Student: How can a small protein grip a site that mixes exposed strand backbone, polar side chains and greasy patches? The target is an integron-associated effector binding protein domain-containing protein from Fulvivirgaceae.

Target sequence: MEKITVQTPIQLVAKQVKTFPAGIGETFDHLANVLPHSMSRAYYGISWMEGEDIIYYAAAQQQHSEEIDQFALEPWTIESGDYLSITVLNWRSKTDSIKDVFHDLMQDKRIDDTKPCVEWYVSDYKMLCMIKLRDQ

Starting 92-residue minibinder: MSIKLEIDDNGRAKVYVESKPTKEEAEEIAKEAIDIILSKLDSGYRVKSWDLITIEGEDGDAEYHLHVIFESGDNFTSYNIPIVNPDSEEFQ

Predicted structure:
């Protein structure tokens, strides 16, 4: 497990994957196809539970506030602070295990269980499963 | 510390270093990388913001990722730049 420090909130533009768990890849592809400079952006998955349902958003770093209206996207902010994380290497071959990684994170007493699950796709090879730590 | 900055045709950037940096060294590396990128952009660009995201392992080892946004009027571009040591697990 690693600690990630986010010093400044990260502004994202996001689109809900309404067909979750299907359609995740297609939604990230949509973001990459419509956003300018898409290959230089960081990409994220944001998810949480509403009752028994999982809500999932595919997201990319925002460059400009007008992108929300221009591309019919939703704003999202990754809060500053410390996060507990588990690194997943070679994640493209392990996508079915990501939920188990988040189950492991959720067992740690230090997490703030009111905060969403964050997936940070660092590269084609490396991603981080992250949950914000409680303020103490 | 000398750095090698690579930017591919898709605008993906990486900074390579010869040894794992301290946080202070990573901040200096980030500023150098920003200056190099700025020198390659059209003359109207300036730094809007940057941040250095730190990934710390339980053993105290740290990885650093630079996020920088450049602006020129209403035009924007950004880079997400890992600071990579070739001996790191990221190359395995």
């Amino acid at each position: 497990m690693e600690k990630i420090t986010v010093q400044t909130p990260i502004q994202l533009v996001a689109k809900q994957v309404k067909t979750f768990p299907a359609g995740i890849g297609e939604t990230f592809d949509h973001l990459a196809n419509v956003l300018p400079h898409s290959m230089s952006r960081a990409y994220y998955g944001i998810s949480w539970m509403e009752g028994e349902d999982i809500i999932y958003y595919a997201a990319a770093q925002q460059q400009h506030s007008e992108e929300i209206d221009q591309f019919a996207l939703e704003p999202w902010t990754i809060e500053s602070g410390d996060y507990l994380s588990i690194t997943v290497l070679n994640w493209r071959s392990k996508t079915d295990s990501i939920k188990d990684v988040f189950h492991d994170l959720m067992q740690d007493k230090r997490i703030d269980d009111t905060k969403p699950c964050v997936e940070w796709y660092v590269s084609d090879y490396k991603m981080l499963c992250m949950i914000k730590l409680r303020d103490q | 510390m000398s750095i090698k900055l690579e930017i591919d045709d898709n605008g993906r950037a990486k900074v390579y270093v010869e040894s794992k940096p301290t946080k202070e060294e990573a901040e200096e590396i980030a500023k150098e990388a920003i200056d190099i990128i700025l020198s390659k952009l059209d003359s109207g660009y300036r730094v809007k913001s940057w941040d250095l995201i730190t990934i710390e392992g339980e053993d105290g080892d740290a990885e650093y990722h630079l996020h920088v946004i450049f602006e020129s009027g209403d035009n924007f571009t950004s880079y997400n730049i890992p600071i990579v040591n070739p001996d790191s697990e990221e190359f395995q």

Tutor: It has to replace the hydrogen bonds to water that it displaces, while covering nonpolar surface. All structures and effects here come from computational prediction, not measurement. Each mutant is compared with the reference, the best design so far.

Student: Binder R12 touches target M39 and forms a salt bridge with target D124. How does R12K rate?

Tutor: Harmful, most likely. Lysine keeps the M39 contact but loses the bridge, perhaps because its reach is shorter. Binder E56 also loses its bridge to target K3.

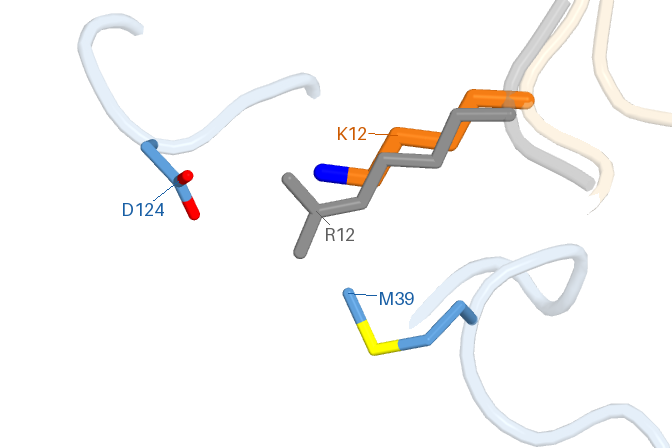
R12K beside target M39 and D124, with the old side chain gray, the new one orange and target residues blue. Here and below, any dashes link polar atoms that lie close in one sampled model; the text goes by what most predictions agree on, which may be fewer bonds.

Student: Binder K23, in the first helix, only grazes target Q7. Which way would binding move with K23A?

Tutor: Sharply downward in the prediction, with no reliable placement of the binder. So slight a contact doesn't explain the drop.

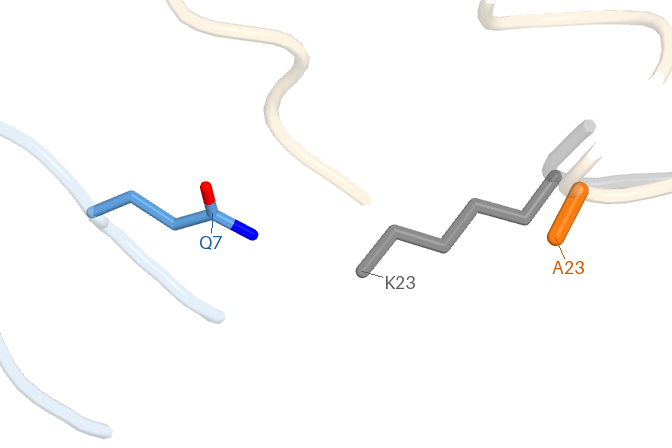
K23A beside target Q7.

Student: Binder loop residue E90 brushes target S123 and Y125. How is binding affected by E90L?

Tutor: Negatively, as modelled. Leucine finds no lasting partner on the target, and the contacts offer no clear cause.

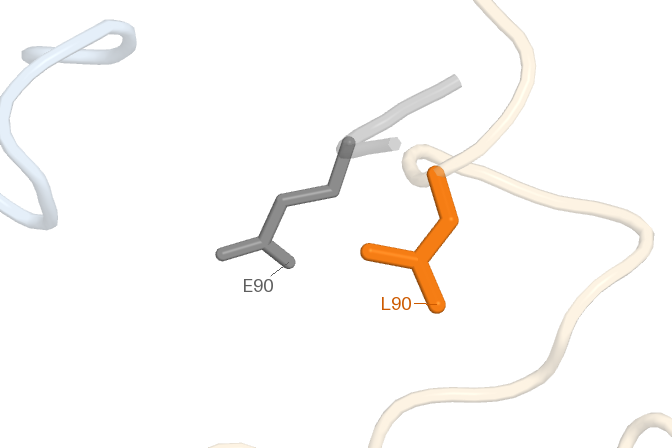
E90L, with the old binder laid onto the new pose and no target residue close enough to draw.

Student: In the binder's fifth strand, F76 rests against target Q63 and H64, and T77 against target H37. What direction does binding take with F76A plus T77L?

Tutor: No real change is predicted, so neither is kept. A76 retains Q63 and L77 retains H37, while the H64 contact and binder N80's hydrogen bonds disappear. Leucine might offset a loss from alanine, but their effects aren't separated.

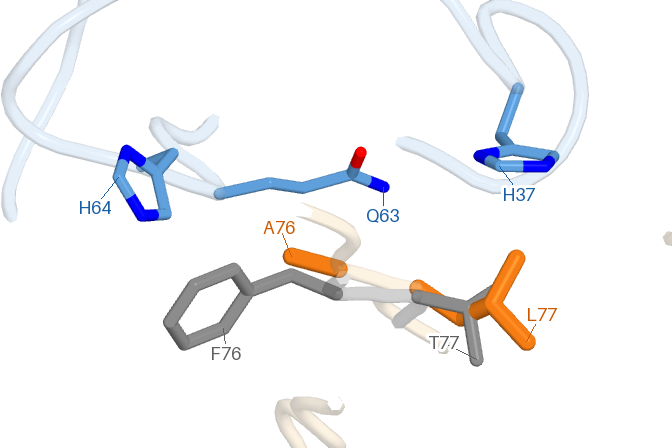
F76A and T77L with target H37, Q63 and H64.

Student: Binder T54 pairs backbones with target T5, and binder H67 hydrogen-bonds to target Q61. What do T54I and H67Q together do to recognition?

Tutor: Predicted recognition improves, and this becomes the reference. I54 keeps the pairing, Q67 bonds to target Y44 instead, and binder L52 gains a backbone hydrogen bond to target Q7. Isoleucine suits strands and glutamine is a flexible hydrogen-bonding partner, so either could contribute.

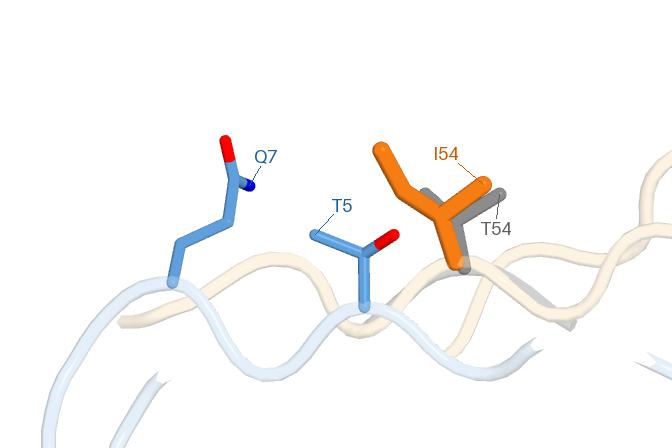
T54I with target T5 and Q7.

Student: Binder I55, in the third strand, nestles among target E2, I4, W120 and L128. Any binding penalty from I55A?

Tutor: Yes, a large predicted penalty, and no dependable complex emerges. Alanine is probably too small to fill this largely hydrophobic patch.

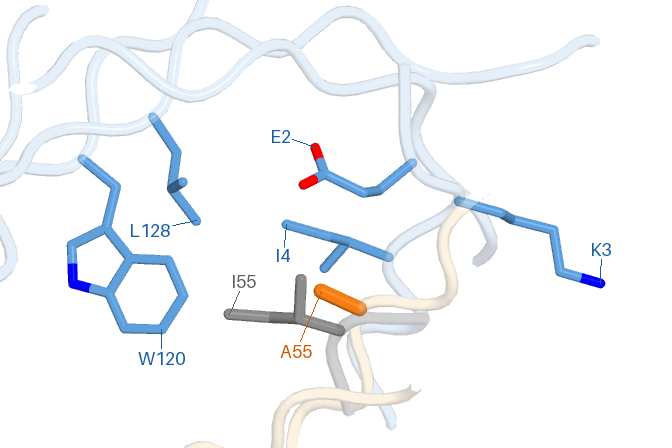
I55A with target E2, K3, I4, W120 and L128.

Student: Binder F76 lies against target Q63 and H64, its backbone bonding to target H37. How does F76L rate?

Tutor: Very harmful, most likely; the binder's position becomes uncertain. The flat ring may matter, yet alanine is tolerated alongside T77L in the earlier background, so it isn't always essential.

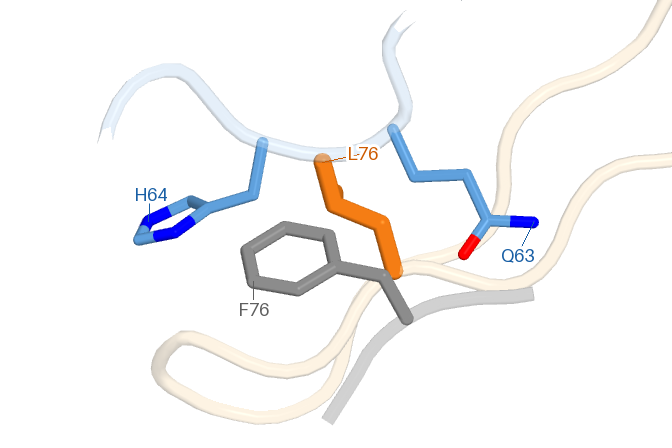
F76L laid onto the earlier design's pose, with target Q63 and H64.

Student: Binder N80 touches target A42 and hydrogen-bonds to the target's Q61 and S40 backbone. Where would N80H move binding?

Tutor: Far downward, the prediction says. Histidine makes a backbone bond with S40 and contacts target A42, W120 and V122, but loses Q61. The small amide apparently fits this polar spot better.

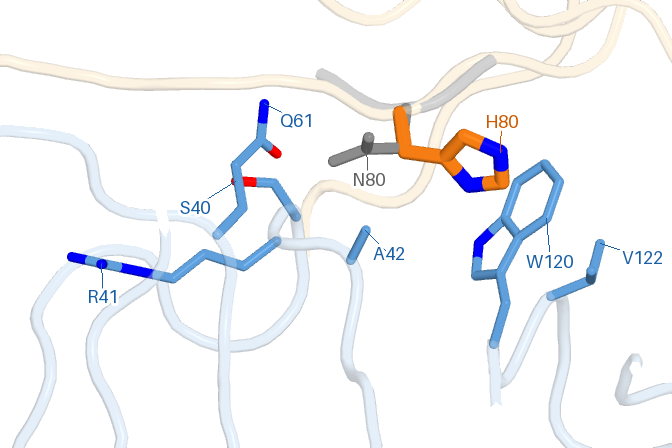
N80H with target S40, R41, A42, Q61, W120 and V122.

Student: Binder R12 meets target M39 and D124, while binder I53 leans on target W120. How do R12E and I53T together affect binding?

Tutor: Very negatively in the model, leaving no credible arrangement. Glutamate could repel D124, and threonine offers tryptophan less nonpolar surface, but neither can be singled out.

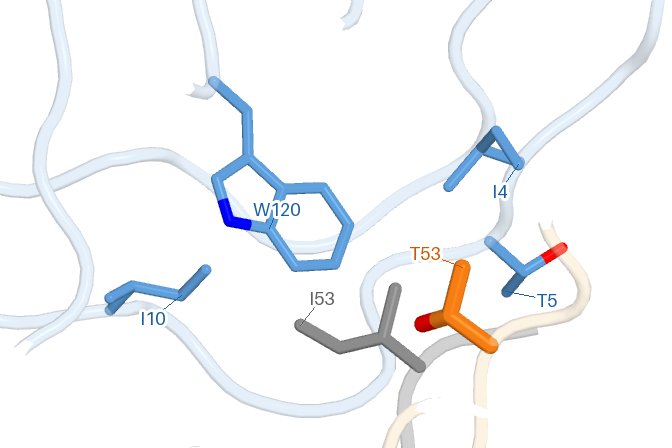
I53T with target I4, T5, I10 and W120.

Student: Binder D51 hydrogen-bonds to the backbone of target Q7 and T8. Does binding shift either way with D51A?

Tutor: No appreciable shift is expected, and the reference stays. Alanine only skims those residues. Perhaps aspartate's bonds barely repay the cost of shedding water.

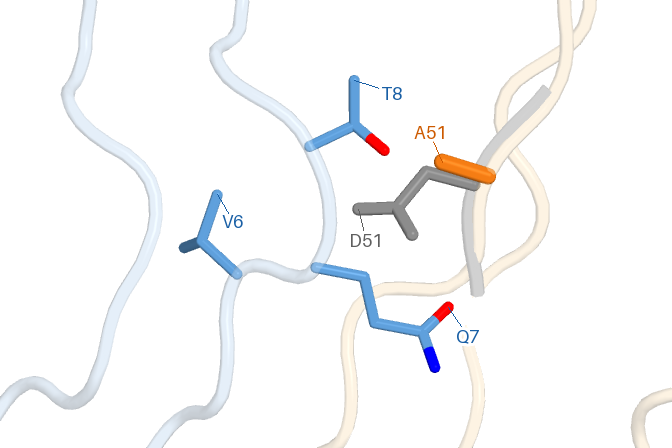
D51A with target V6, Q7 and T8.

Student: Binder R12 contacts target M39 and D124, and binder L52's backbone bonds to target Q7. What happens to recognition with R12Y plus L52R?

Tutor: Predicted recognition suffers badly, with no trustworthy docking. Tyrosine cannot form the salt bridge, and arginine might disturb the third strand; either or both could be responsible.

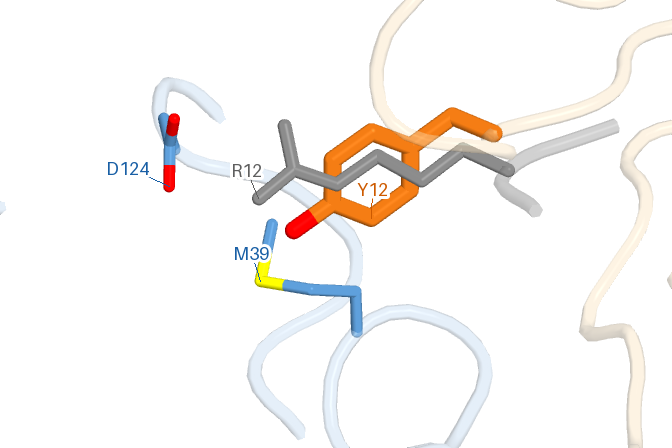
R12Y with target M39 and D124.

Student: Binder E56 holds target K3 through backbone pairing and a salt bridge. Any penalty from E56I?

Tutor: Yes, a computed penalty. The pairing survives, so losing the charge is a plausible cause.

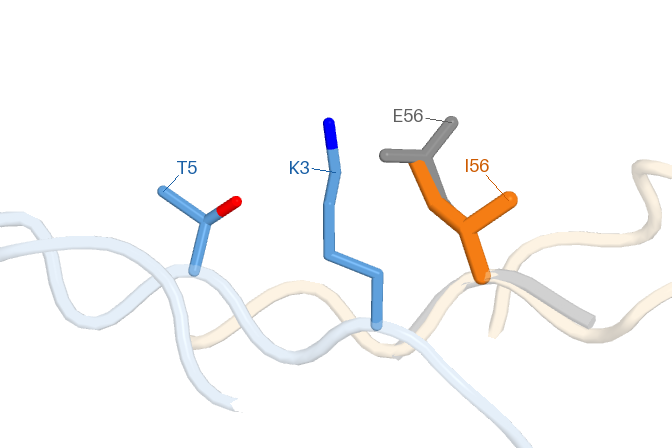
E56I with target K3 and T5.

Student: Binder N10, in a loop, touches target M39. How would you rate N10Y?

Tutor: Beneficial, most likely, and it joins the reference. Tyrosine also lies against M39, where an aromatic face probably suits methionine better than a small amide does. Elsewhere, binder I54 gains contact with target T5, while binder E63 loses its salt bridge to target K126.

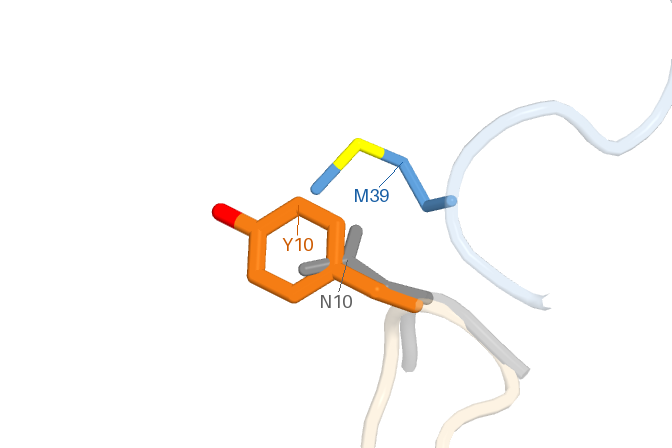
N10Y beside target M39.

Student: Back to binder N80, with its target partners S40, A42 and Q61. Which way would N80W take binding?

Tutor: Steeply downward, by prediction. Tryptophan contacts target A42 and W120 but loses the hydrogen bonds. As with histidine, bulk seems a poor exchange for polar fit.

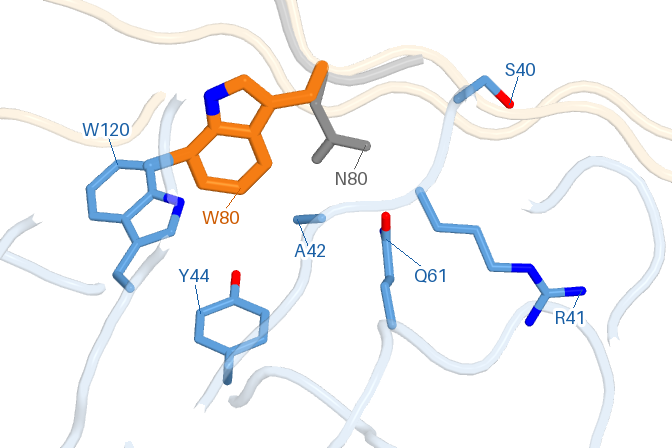
N80W with target S40, R41, A42, Y44, Q61 and W120.

Student: Binder G57 scarcely reaches target E2. How is binding affected by G57K?

Tutor: It isn't, really, in the model, so glycine stays. Lysine remains at the fringe of E2, forming no salt bridge with it despite their opposite charges.

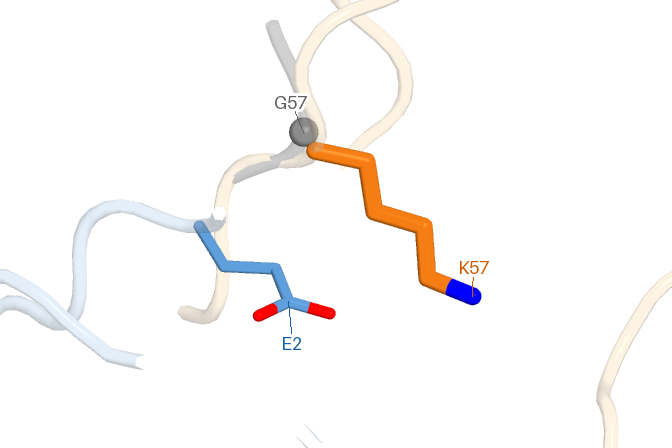
G57K beside target E2.

Student: Binder loop residue E58 lightly brushes target M1. What is the direction for E58W?

Tutor: Downward: predicted binding deteriorates. Tryptophan only grazes target M1 and R110, possibly leaving its large ring exposed.

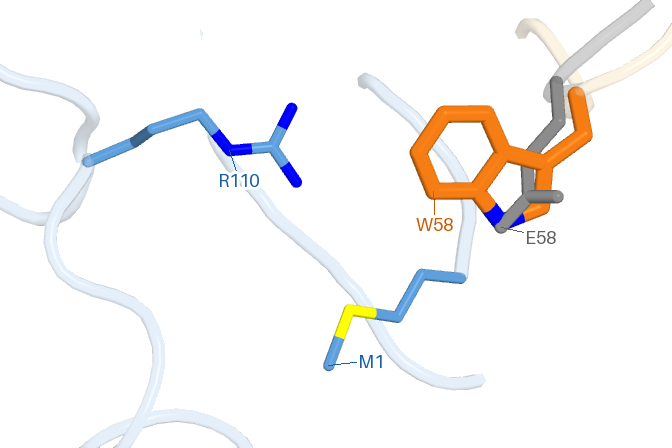
E58W with target M1 and R110.

Student: Given binder E56's backbone pairing and salt bridge with target K3, what does E56D do to recognition?

Tutor: Modelled recognition suffers greatly. Both interactions persist, but binder I54 and I69 lose their packing against target T5 and Q63, respectively. The shorter side chain may pull the interface out of position to keep its bridge, which could explain why it fares worse than uncharged isoleucine.

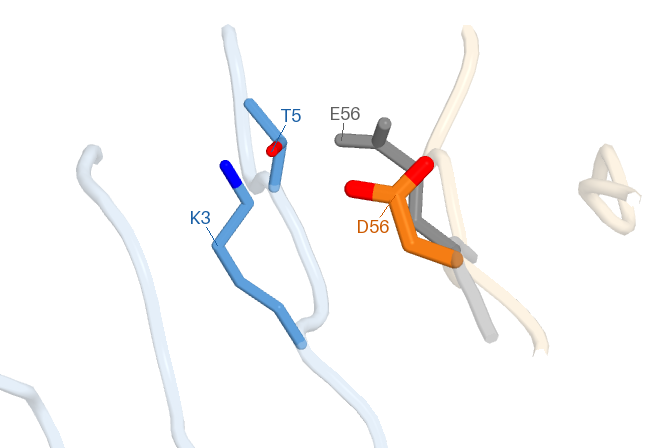
E56D with target K3 and T5.

Student: Which design comes out best overall?

Tutor: The one carrying T54I, H67Q and N10Y. Its interface is confidently predicted, and its computed binding is far better than the starting design's.

Final sequence: MSIKLEIDDYGRAKVYVESKPTKEEAEEIAKEAIDIILSKLDSGYRVKSWDLIIIEGEDGDAEYHLQVIFESGDNFTSYNIPIVNPDSEEFQ

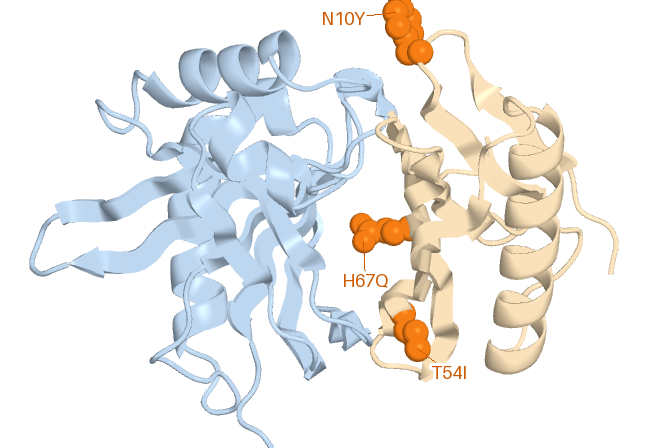
The final complex, with the target pale blue, the binder pale orange and side chains that differ from the start as orange spheres.

Student: So what does this target want from a binder?

Tutor: The predictions favor a binder strand whose positions 54 and 56 pair with the backbone of target T5 and K3. Position 55 should be a substantial hydrophobe facing target I4 and W120, and position 56 a full-length glutamate. Binder I54 and Q67 are favored as a pair.

Around that strand, they favor tyrosine at binder position 10 against target M39, arginine at 12 for target D124, and asparagine at 80 for target S40 and Q61. Binder F76 and K23 are best retained, though the reasons are less clear.

They argue against shortening binder residues 12, 55 or 56, putting rings at 80, and placing greasy side chains at peripheral loop positions 58 and 90. Keeping the charge alone isn't enough at 12 or 56, where length and shape appear to matter too.